# Design review: an antibody Fv against a Paenibacillaceae helix-turn-helix protein

The starting design was an antibody Fv that sat against helices and adjoining loops of its target, the helix-turn-helix conjugative transposon-like domain-containing protein from Paenibacillaceae.

Target sequence: MENKDDAEMITDRQLLELMQAVRQKDPEAMLQLIQLYKEDIVNISKFIHMPKEDAVSEIILEFLEYIQRSD

Starting design: VH: EVQLVESGGVLVKPGGSLKLSCAASGFTFRSYMMSWVRQTPEKRLEWVATIITIIDRTYYTDDVKGRFTVSRDNARNNLFLQMSHLRSEDTGIYYCSRPYYDNGTDFWGRGTTLTVSS VL: DIQMTQSPTSLSVSVGETVTITCRISENIDNELAWYQQKEGKSPQLLVYAASNLADGVPSRFSGSGSGTQYSLKINSLQSEDFGNYYCQHHYNLPMTFGGGTKVEIK

Structure prediction before any mutation:
């Protein structure tokens, strides 16, 4: 059984840089961030009462809004 | 090695309040959704609550909605369950657990026992 | 809510026998089913995930099978350390629910 801690993870600095680019609305950075969290997004979709594709879209929007709020 | 250690279970009178804690170690806690599962005196297992990672969402079994709140402190690797308006049917062993996608729950804590009785 | 009916409720068997535990589900759960073992005084431990995949460290004498609304856990050549309670669980939707359990006792 695969463990997230056994998988390659980006550094905290790399993640912060990616998030800054997402805040600047860089579409490549948004896609990178979504890909990085893809398994989490799909798994969370099981907890939302709506068709899977709609649930995934909703989670992606909520995740990106969370990252893009001002600090 | 993954460890989940619950604490805070005691005897409480009906209507009372209590906060359970779970200390996590051996994995990147902030990257996992976490759950509480309880086991009744009749040995039945019941999912109680789940807290998500990347978004601000929590989910509860119907019996505990409005009475229980799950929360987490990612800086200290702690999971919490705040309980209020406790009932005798809340009696049981409360397990901190780590669900993982289609893998079910791959790690369970050792449990903490709550007894709700006069 | 998805209803889960686990049978038998208990078994008394000898070491070396083959045991089958069945979990019937009220609707199709698309193989999102896990099996757990709980020994007396211990926490549950994952045995099988996604209906048929063995968790790490689980002996090959355990196997999961089934699809749709019926799933089984099989223990070939049962060993003395296999006694305890066994539970199925779905995680297809909320609420996630467990079967009622099967107590396996060594005769």
């Amino acid at each position: 059984m695969e463990n997230k801690d056994d998988a390659e993870m980006i550094t905290d600095r790399q993640l912060l840089e990616l998030m800054q680019a997402v805040r600047q609305k860089d579409p490549e950075a948004m896609l990178q961030l979504i890909q990085l969290y893809k398994e989490d997004i799909v798994n969370i979709s099981k907890f939302i009462h709506m068709p899977k594709e709609d649930a995934v879209s909703e989670i992606i929007l909520e995740f990106l809004e969370y990252i893009q709020r001002s600090d | 090695e993954v460890q989940l250690v619950e604490s805070g279970g005691v005897l409480v009178k009906p209507g009372g309040s209590l906060k359970l804690s779970c200390a996590a170690s051996g994995f990147t806690f902030r990257s996992y959704m976490m759950s509480w599962v309880r086991q009744t005196p009749e040995k039945r297992l019941e999912w109680v609550a789940t807290i998500i990672t990347i978004i601000d969402r929590t989910y509860y079994t119907d019996d505990v909605k409005g009475r229980f709140t799950v929360s987490r402190d990612n800086a200290r690797n702690n999971l919490f369950l705040q309980m209020s308006h406790l009932r005798s049917e809340d009696t049981g062993i409360y397990y901190c657990s780590r669900p993982y996608y289609d893998n079910g729950t791959d790690f369970w804590g050792r449990g903490t026992t709550l007894t709700v009785s006069s | 809510d998805i209803q889960m009916t686990q049978s038998p409720t208990s078994l008394s068997v000898s070491v070396g026998e083959t045991v089958t535990i069945t979990c019937r589900i009220s609707e199709n759960i698309d193989n999102e089913l896990a099996w757990y073992q709980q020994k007396e005084g211990k926490s549950p431990q994952l045995l099988v995930y996604a209906a048929s995949n063995l968790a790490d460290g689980v002996p090959s004498r355990f196997s999961g099978s089934g699809s749709g609304t019926q799933y089984s856990l099989k223990i070939n050549s049962l060993q003395s350390e296999d006694f305890g309670n066994y539970y199925c669980q779905h995680h297809y939707n909320l609420p996630m629910t467990f079967g009622g359990g099967t107590k396996v006792e060594i005769k």

All structures were computer models, and all binding effects were predicted from them rather than measured. Numbering is sequential along each chain, and binder residues are marked heavy or light.

In CDR-H2, heavy I52, I54 and I55 covered a largely hydrophobic patch including target I44, I59 and F63. Both chains surrounded target F47, heavy D102 and light E32 formed salt bridges with target K46, and several residues met the target's N-terminus.

## Light Y92→K/N93→Y

Both original CDR-L3 residues only grazed target K46. The mutant's predicted grip was tighter than the starting design's, and both substitutions were kept.

Light K92 made little contact, but light Y93 lay against target F47 and H49, and light L94 gained a backbone hydrogen bond with target F47. Heavy-chain contacts also rearranged. The new ring probably helped cover this loop, though neither substitution was tested alone.

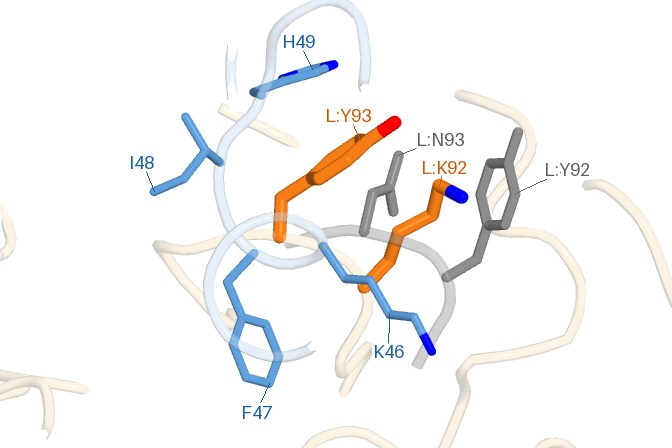
Light Y92→K/N93→Y beside target K46, F47, I48 and H49, with old side chains gray, new ones orange and target residues blue. Only one of the repeated predictions is pictured each time, with dashes for its possible hydrogen bonds; the text follows the consensus of the predictions, so the two can differ.

## Heavy I55→Y

This CDR-H2 isoleucine touched target I59, E62 and F63. The mutant was predicted to be a stronger binder than the best design so far and was carried forward.

Tyrosine kept those contacts, reached target Y66 and hydrogen-bonded to target E62. A ring tipped with a hydroxyl plausibly suited a hydrophobic surface interrupted by an acid.

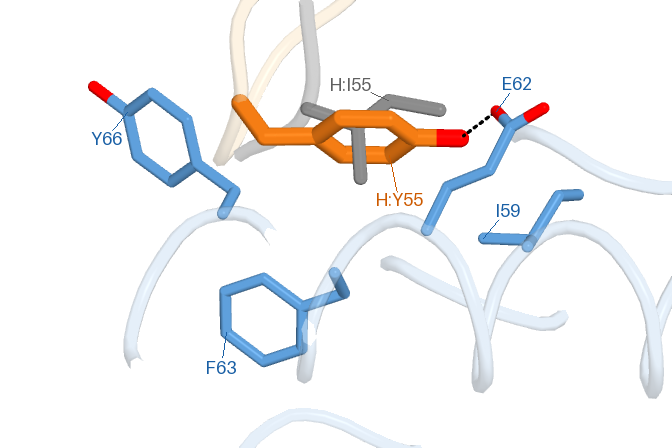
Heavy I55→Y beside target I59, E62, F63 and Y66.

## Heavy Y55→V

The new tyrosine spanned target I59, E62, F63 and Y66. With valine there, the mutant was a far worse binder in the prediction, and tyrosine stayed.

Modelling gave no reliable placement, so contacts could not explain the result.

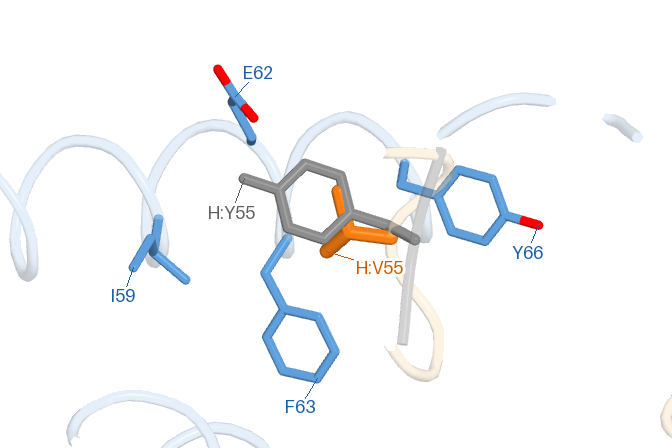
Heavy Y55→V beside target I59, E62, F63 and Y66.

## Heavy R57→N

This CDR-H2 arginine formed salt bridges with target E58 and E62. Relative to the best design so far, computed binding deteriorated sharply, and the substitution was dropped.

Asparagine hydrogen-bonded to target E62 but could form no salt bridge, and heavy D56 lost contact with target Y66. The acidic patch appeared to favor a long, positively charged partner.

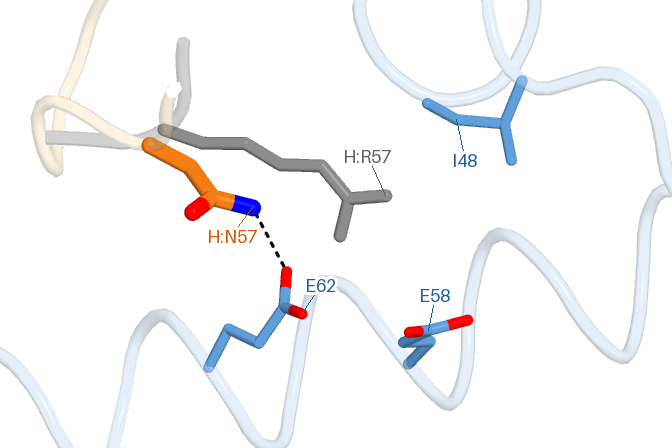
Heavy R57→N near target I48, E58 and E62.

## Heavy D56→S/light L94→F

Heavy D56 in CDR-H2 rested on target Y66, while light L94 in CDR-L3 held target F47 through packing and a backbone hydrogen bond. The pair seemed neutral for predicted binding and was not kept.

Serine scarcely reached target Y66, while phenylalanine preserved leucine's interactions. Light Y93 gained contact with target I48 and lost a hydrogen bond to target H49. Both substitutions may have been tolerated, or their effects may have cancelled.

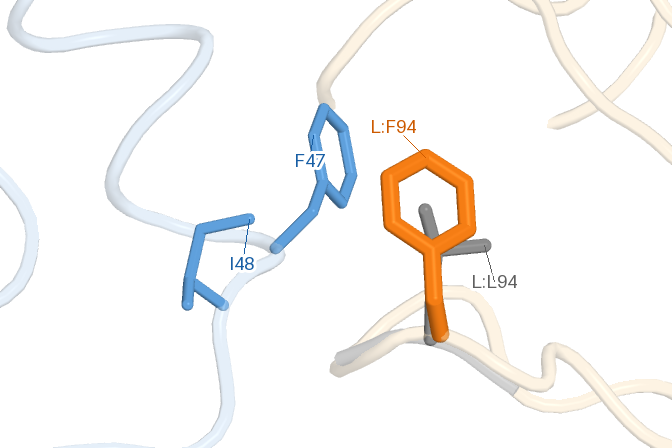
Light L94→F beside target F47 and I48.

## Light L94→M

Here the leucine against target F47 was replaced alone. The modelled grip was tighter than before, and this mutant became the best design so far.

Methionine kept the packing and backbone bond. Light Y93 changed contacts as in the previous mutant, and heavy R57 gained contact with target I48 and I59. A flexible side chain may have let the interface settle, though its own contacts did not explain the gain.

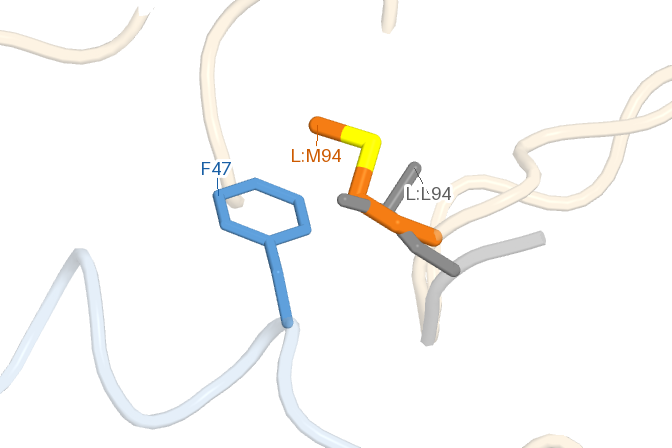
Light L94→M beside target F47.

## Heavy Y55→V, with light M94 in place

The tyrosine still touched target I59, E62, F63 and Y66. This mutant was predicted to be a much weaker binder and was set aside.

Valine touched only target E62 and F63, without the hydrogen bond, and heavy D56 lost target Y66. Valine was probably too short to span the patch.

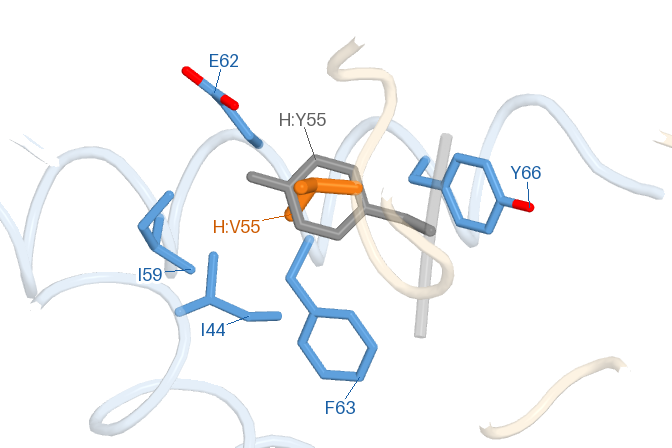
Heavy Y55→V among target I44, I59, E62, F63 and Y66.

## Heavy Y101→P/light Y93→N

Heavy Y101 in CDR-H3 contacted target N43 and F47, and light Y93 covered target F47, I48 and H49. The mutant was computed to be a far worse binder than the best design so far, so both tyrosines stayed.

Proline kept the same partners, while asparagine lost target I48 and hydrogen-bonded to target H49. Lost aromatic surface or proline's constraint on the loop could have been responsible, but the effects were not separated.

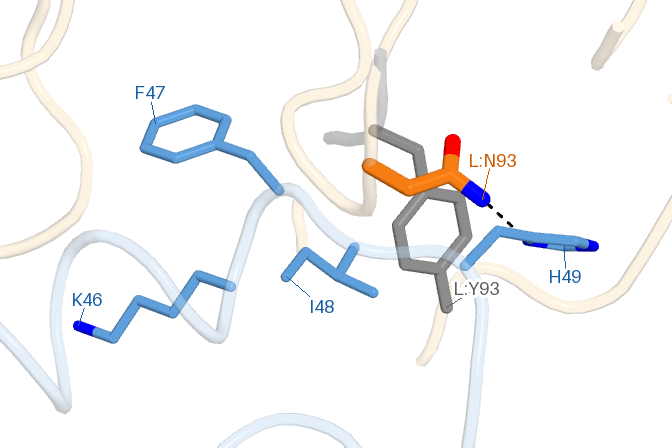
Light Y93→N beside target K46, F47, I48 and H49.

## Heavy M33→T

This CDR-H1 methionine lay against target F47. Predicted binding deteriorated greatly, and methionine was retained.

Threonine still touched target F47, but heavy D56 lost a salt bridge to target R69, and heavy R57 lost target I48 and I59. The shorter, branched side chain may have disturbed how the neighboring loop sat.

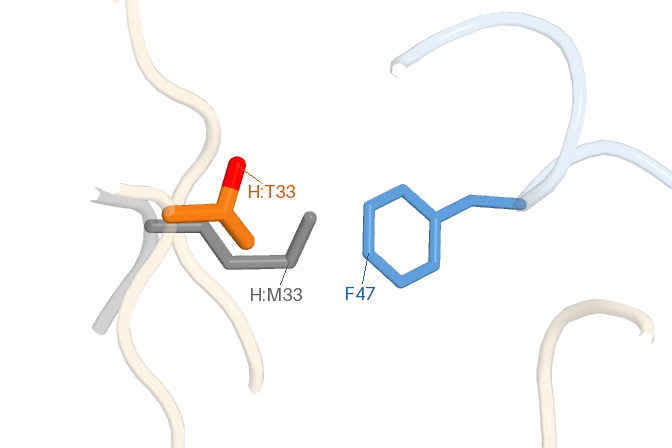
Heavy M33→T beside target F47.

## Heavy S31→N/P99→V

Neither heavy S31 in CDR-H1 nor heavy P99 in CDR-H3 touched the target consistently. The pair seemed to help binding in the model and was carried forward.

Asparagine only brushed target K4, and valine target F47, so contacts offered little explanation. Removing proline might have relaxed CDR-H3, but neither substitution could be credited alone.

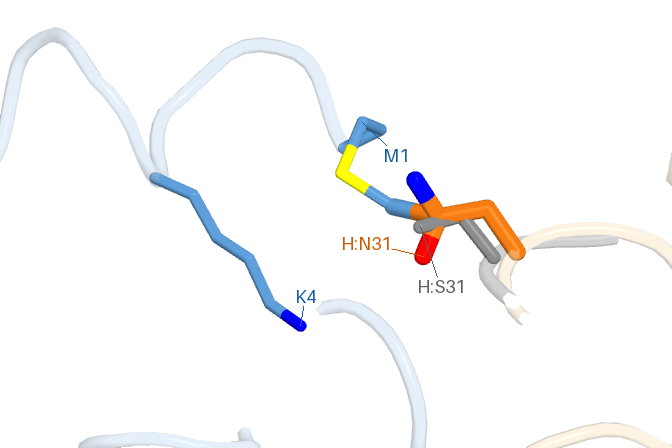
Heavy S31→N near target M1 and K4.

## Heavy M33→T, with heavy N31 and V99 in place

In the updated design, the methionine still met target F47. The mutant's predicted grip was far looser, and it was discarded.

Threonine hardly reached target F47, and light Y93 lost that residue too. A new salt bridge from heavy D102 to target K46 apparently could not offset the poorer packing.

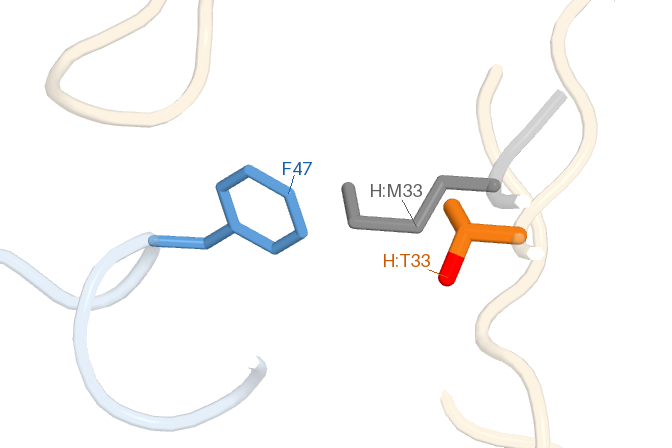
Heavy M33→T near target F47.

## Heavy Y55→V/Y101→W

Heavy Y55 covered the patch around target E62 and Y66, and heavy Y101 touched target N43 and F47. The mutant was modelled as a much weaker binder and was not kept.

Valine retained only target E62 and F63. Tryptophan added target D40, while light M94 lost its packing with target F47. Valine alone had been very costly, so tryptophan's effect remained unclear.

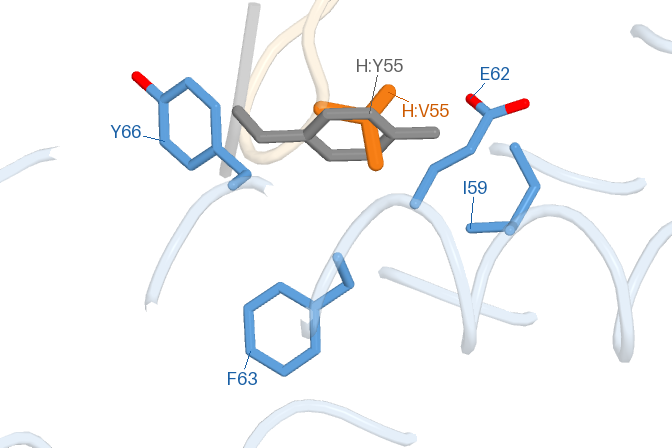
Heavy Y55→V beside target I59, E62, F63 and Y66.

## Heavy M33→T/Y55→V

Heavy M33 met target F47, while heavy Y55 spanned target I59, E62, F63 and Y66. The mutant was a far worse predicted binder than the best design so far and was dropped.

The pose shifted, threonine made no lasting contact, and valine lost target I59, Y66 and the hydrogen bond. Heavy R57 also lost its salt bridge to target E58. Shortening both side chains probably loosened the seating of the Fv.

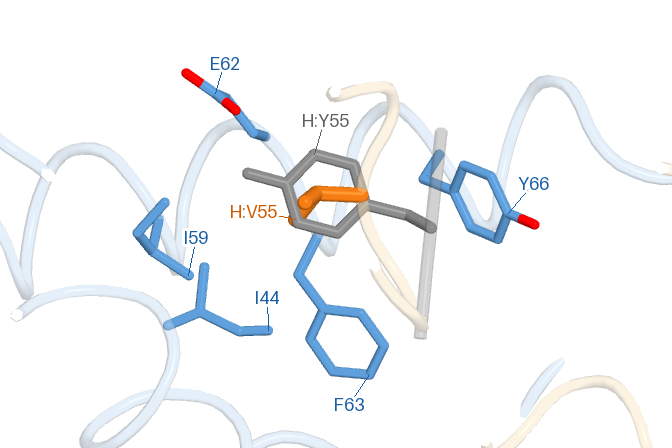
Heavy Y55→V among target I44, I59, E62, F63 and Y66.

## Heavy Y55→V, with heavy N31 and V99 in place

The tyrosine held its usual patch, including the hydrogen bond to target E62. Computed binding fell steeply, and tyrosine stayed.

Valine again reached only target E62 and F63. Heavy Y101 gained a hydrogen bond to target D40, apparently too little to compensate.

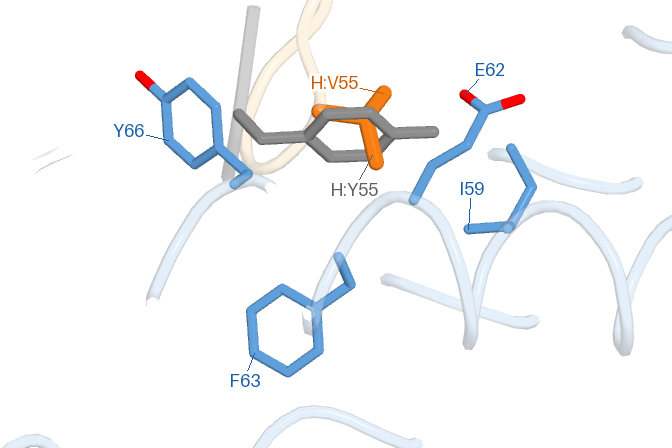
Heavy Y55→V near target I59, E62, F63 and Y66.

## Heavy T53→A/Y55→V

In CDR-H2, heavy T53 grazed target I44, and heavy Y55 touched target I59, E62, F63 and Y66. The pair seemed to hurt predicted binding and was not adopted.

Alanine remained marginal, and valine kept only target E62 and F63. Other contacts were lost, but hydrogen bonds appeared from heavy T28 to target D5 and from heavy N31 to target K4 and Y37. These may explain why the loss was milder than with valine alone.

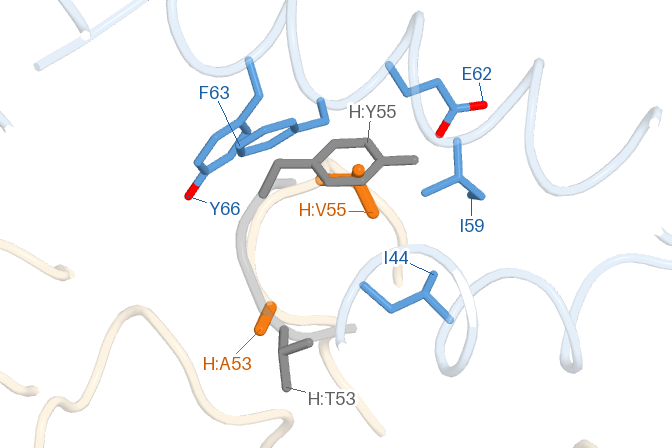
Heavy T53→A/Y55→V among target I44, I59, E62, F63 and Y66.

## Heavy T28→P/Y55→V

Heavy T28 in CDR-H1 had no stable contact, while heavy Y55 covered its usual patch. The mutant's expected grip was far looser, and it was rejected.

Proline made no lasting contact either. Valine kept target I59, E62 and F63 this time, suggesting that the important losses were target Y66 and the hydrogen bond.

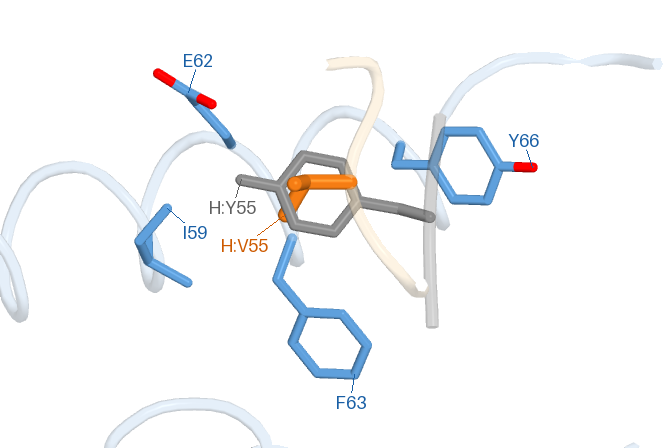
Heavy Y55→V beside target I59, E62, F63 and Y66.

## The final design and what the target favors

The best design overall carried heavy S31→N/I55→Y/P99→V and light Y92→K/N93→Y/L94→M. It was predicted to bind far better than the start, with moderate confidence in the modelled interface.

Final design: VH: EVQLVESGGVLVKPGGSLKLSCAASGFTFRNYMMSWVRQTPEKRLEWVATIITIYDRTYYTDDVKGRFTVSRDNARNNLFLQMSHLRSEDTGIYYCSRVYYDNGTDFWGRGTTLTVSS VL: DIQMTQSPTSLSVSVGETVTITCRISENIDNELAWYQQKEGKSPQLLVYAASNLADGVPSRFSGSGSGTQYSLKINSLQSEDFGNYYCQHHKYMPMTFGGGTKVEIK

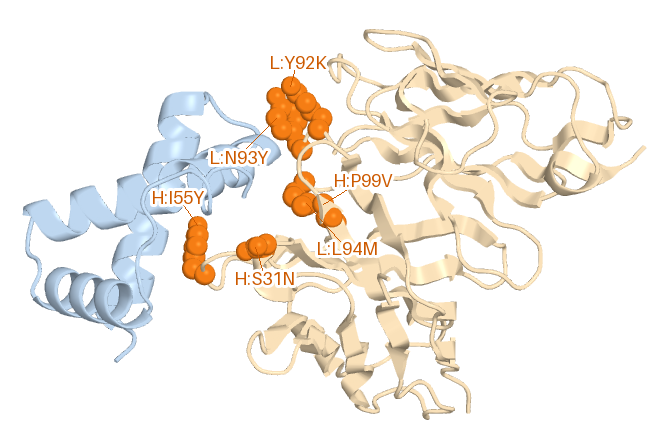
The whole final complex, with the target pale blue, the binder pale orange and side chains that differ from the start as orange spheres.

On the target's helices, the predictions favored tyrosine at heavy 55, reaching target Y66 and hydrogen-bonding to target E62, and arginine at heavy 57, pairing with target E58 and E62. Heavy I52 and I54 supplied hydrophobic contact around target I44 but were never varied.

Around target F47, they favored large hydrophobic or aromatic side chains: methionine at heavy 33 and light 94, each tested alone, and tyrosine at light 93 and heavy 101, supported only by paired substitutions.

The predictions argued against valine at heavy 55, threonine at heavy 33, asparagine at heavy 57, and heavy Y101→P/light Y93→N together. Polar contacts gained elsewhere never made up for shortening these central side chains.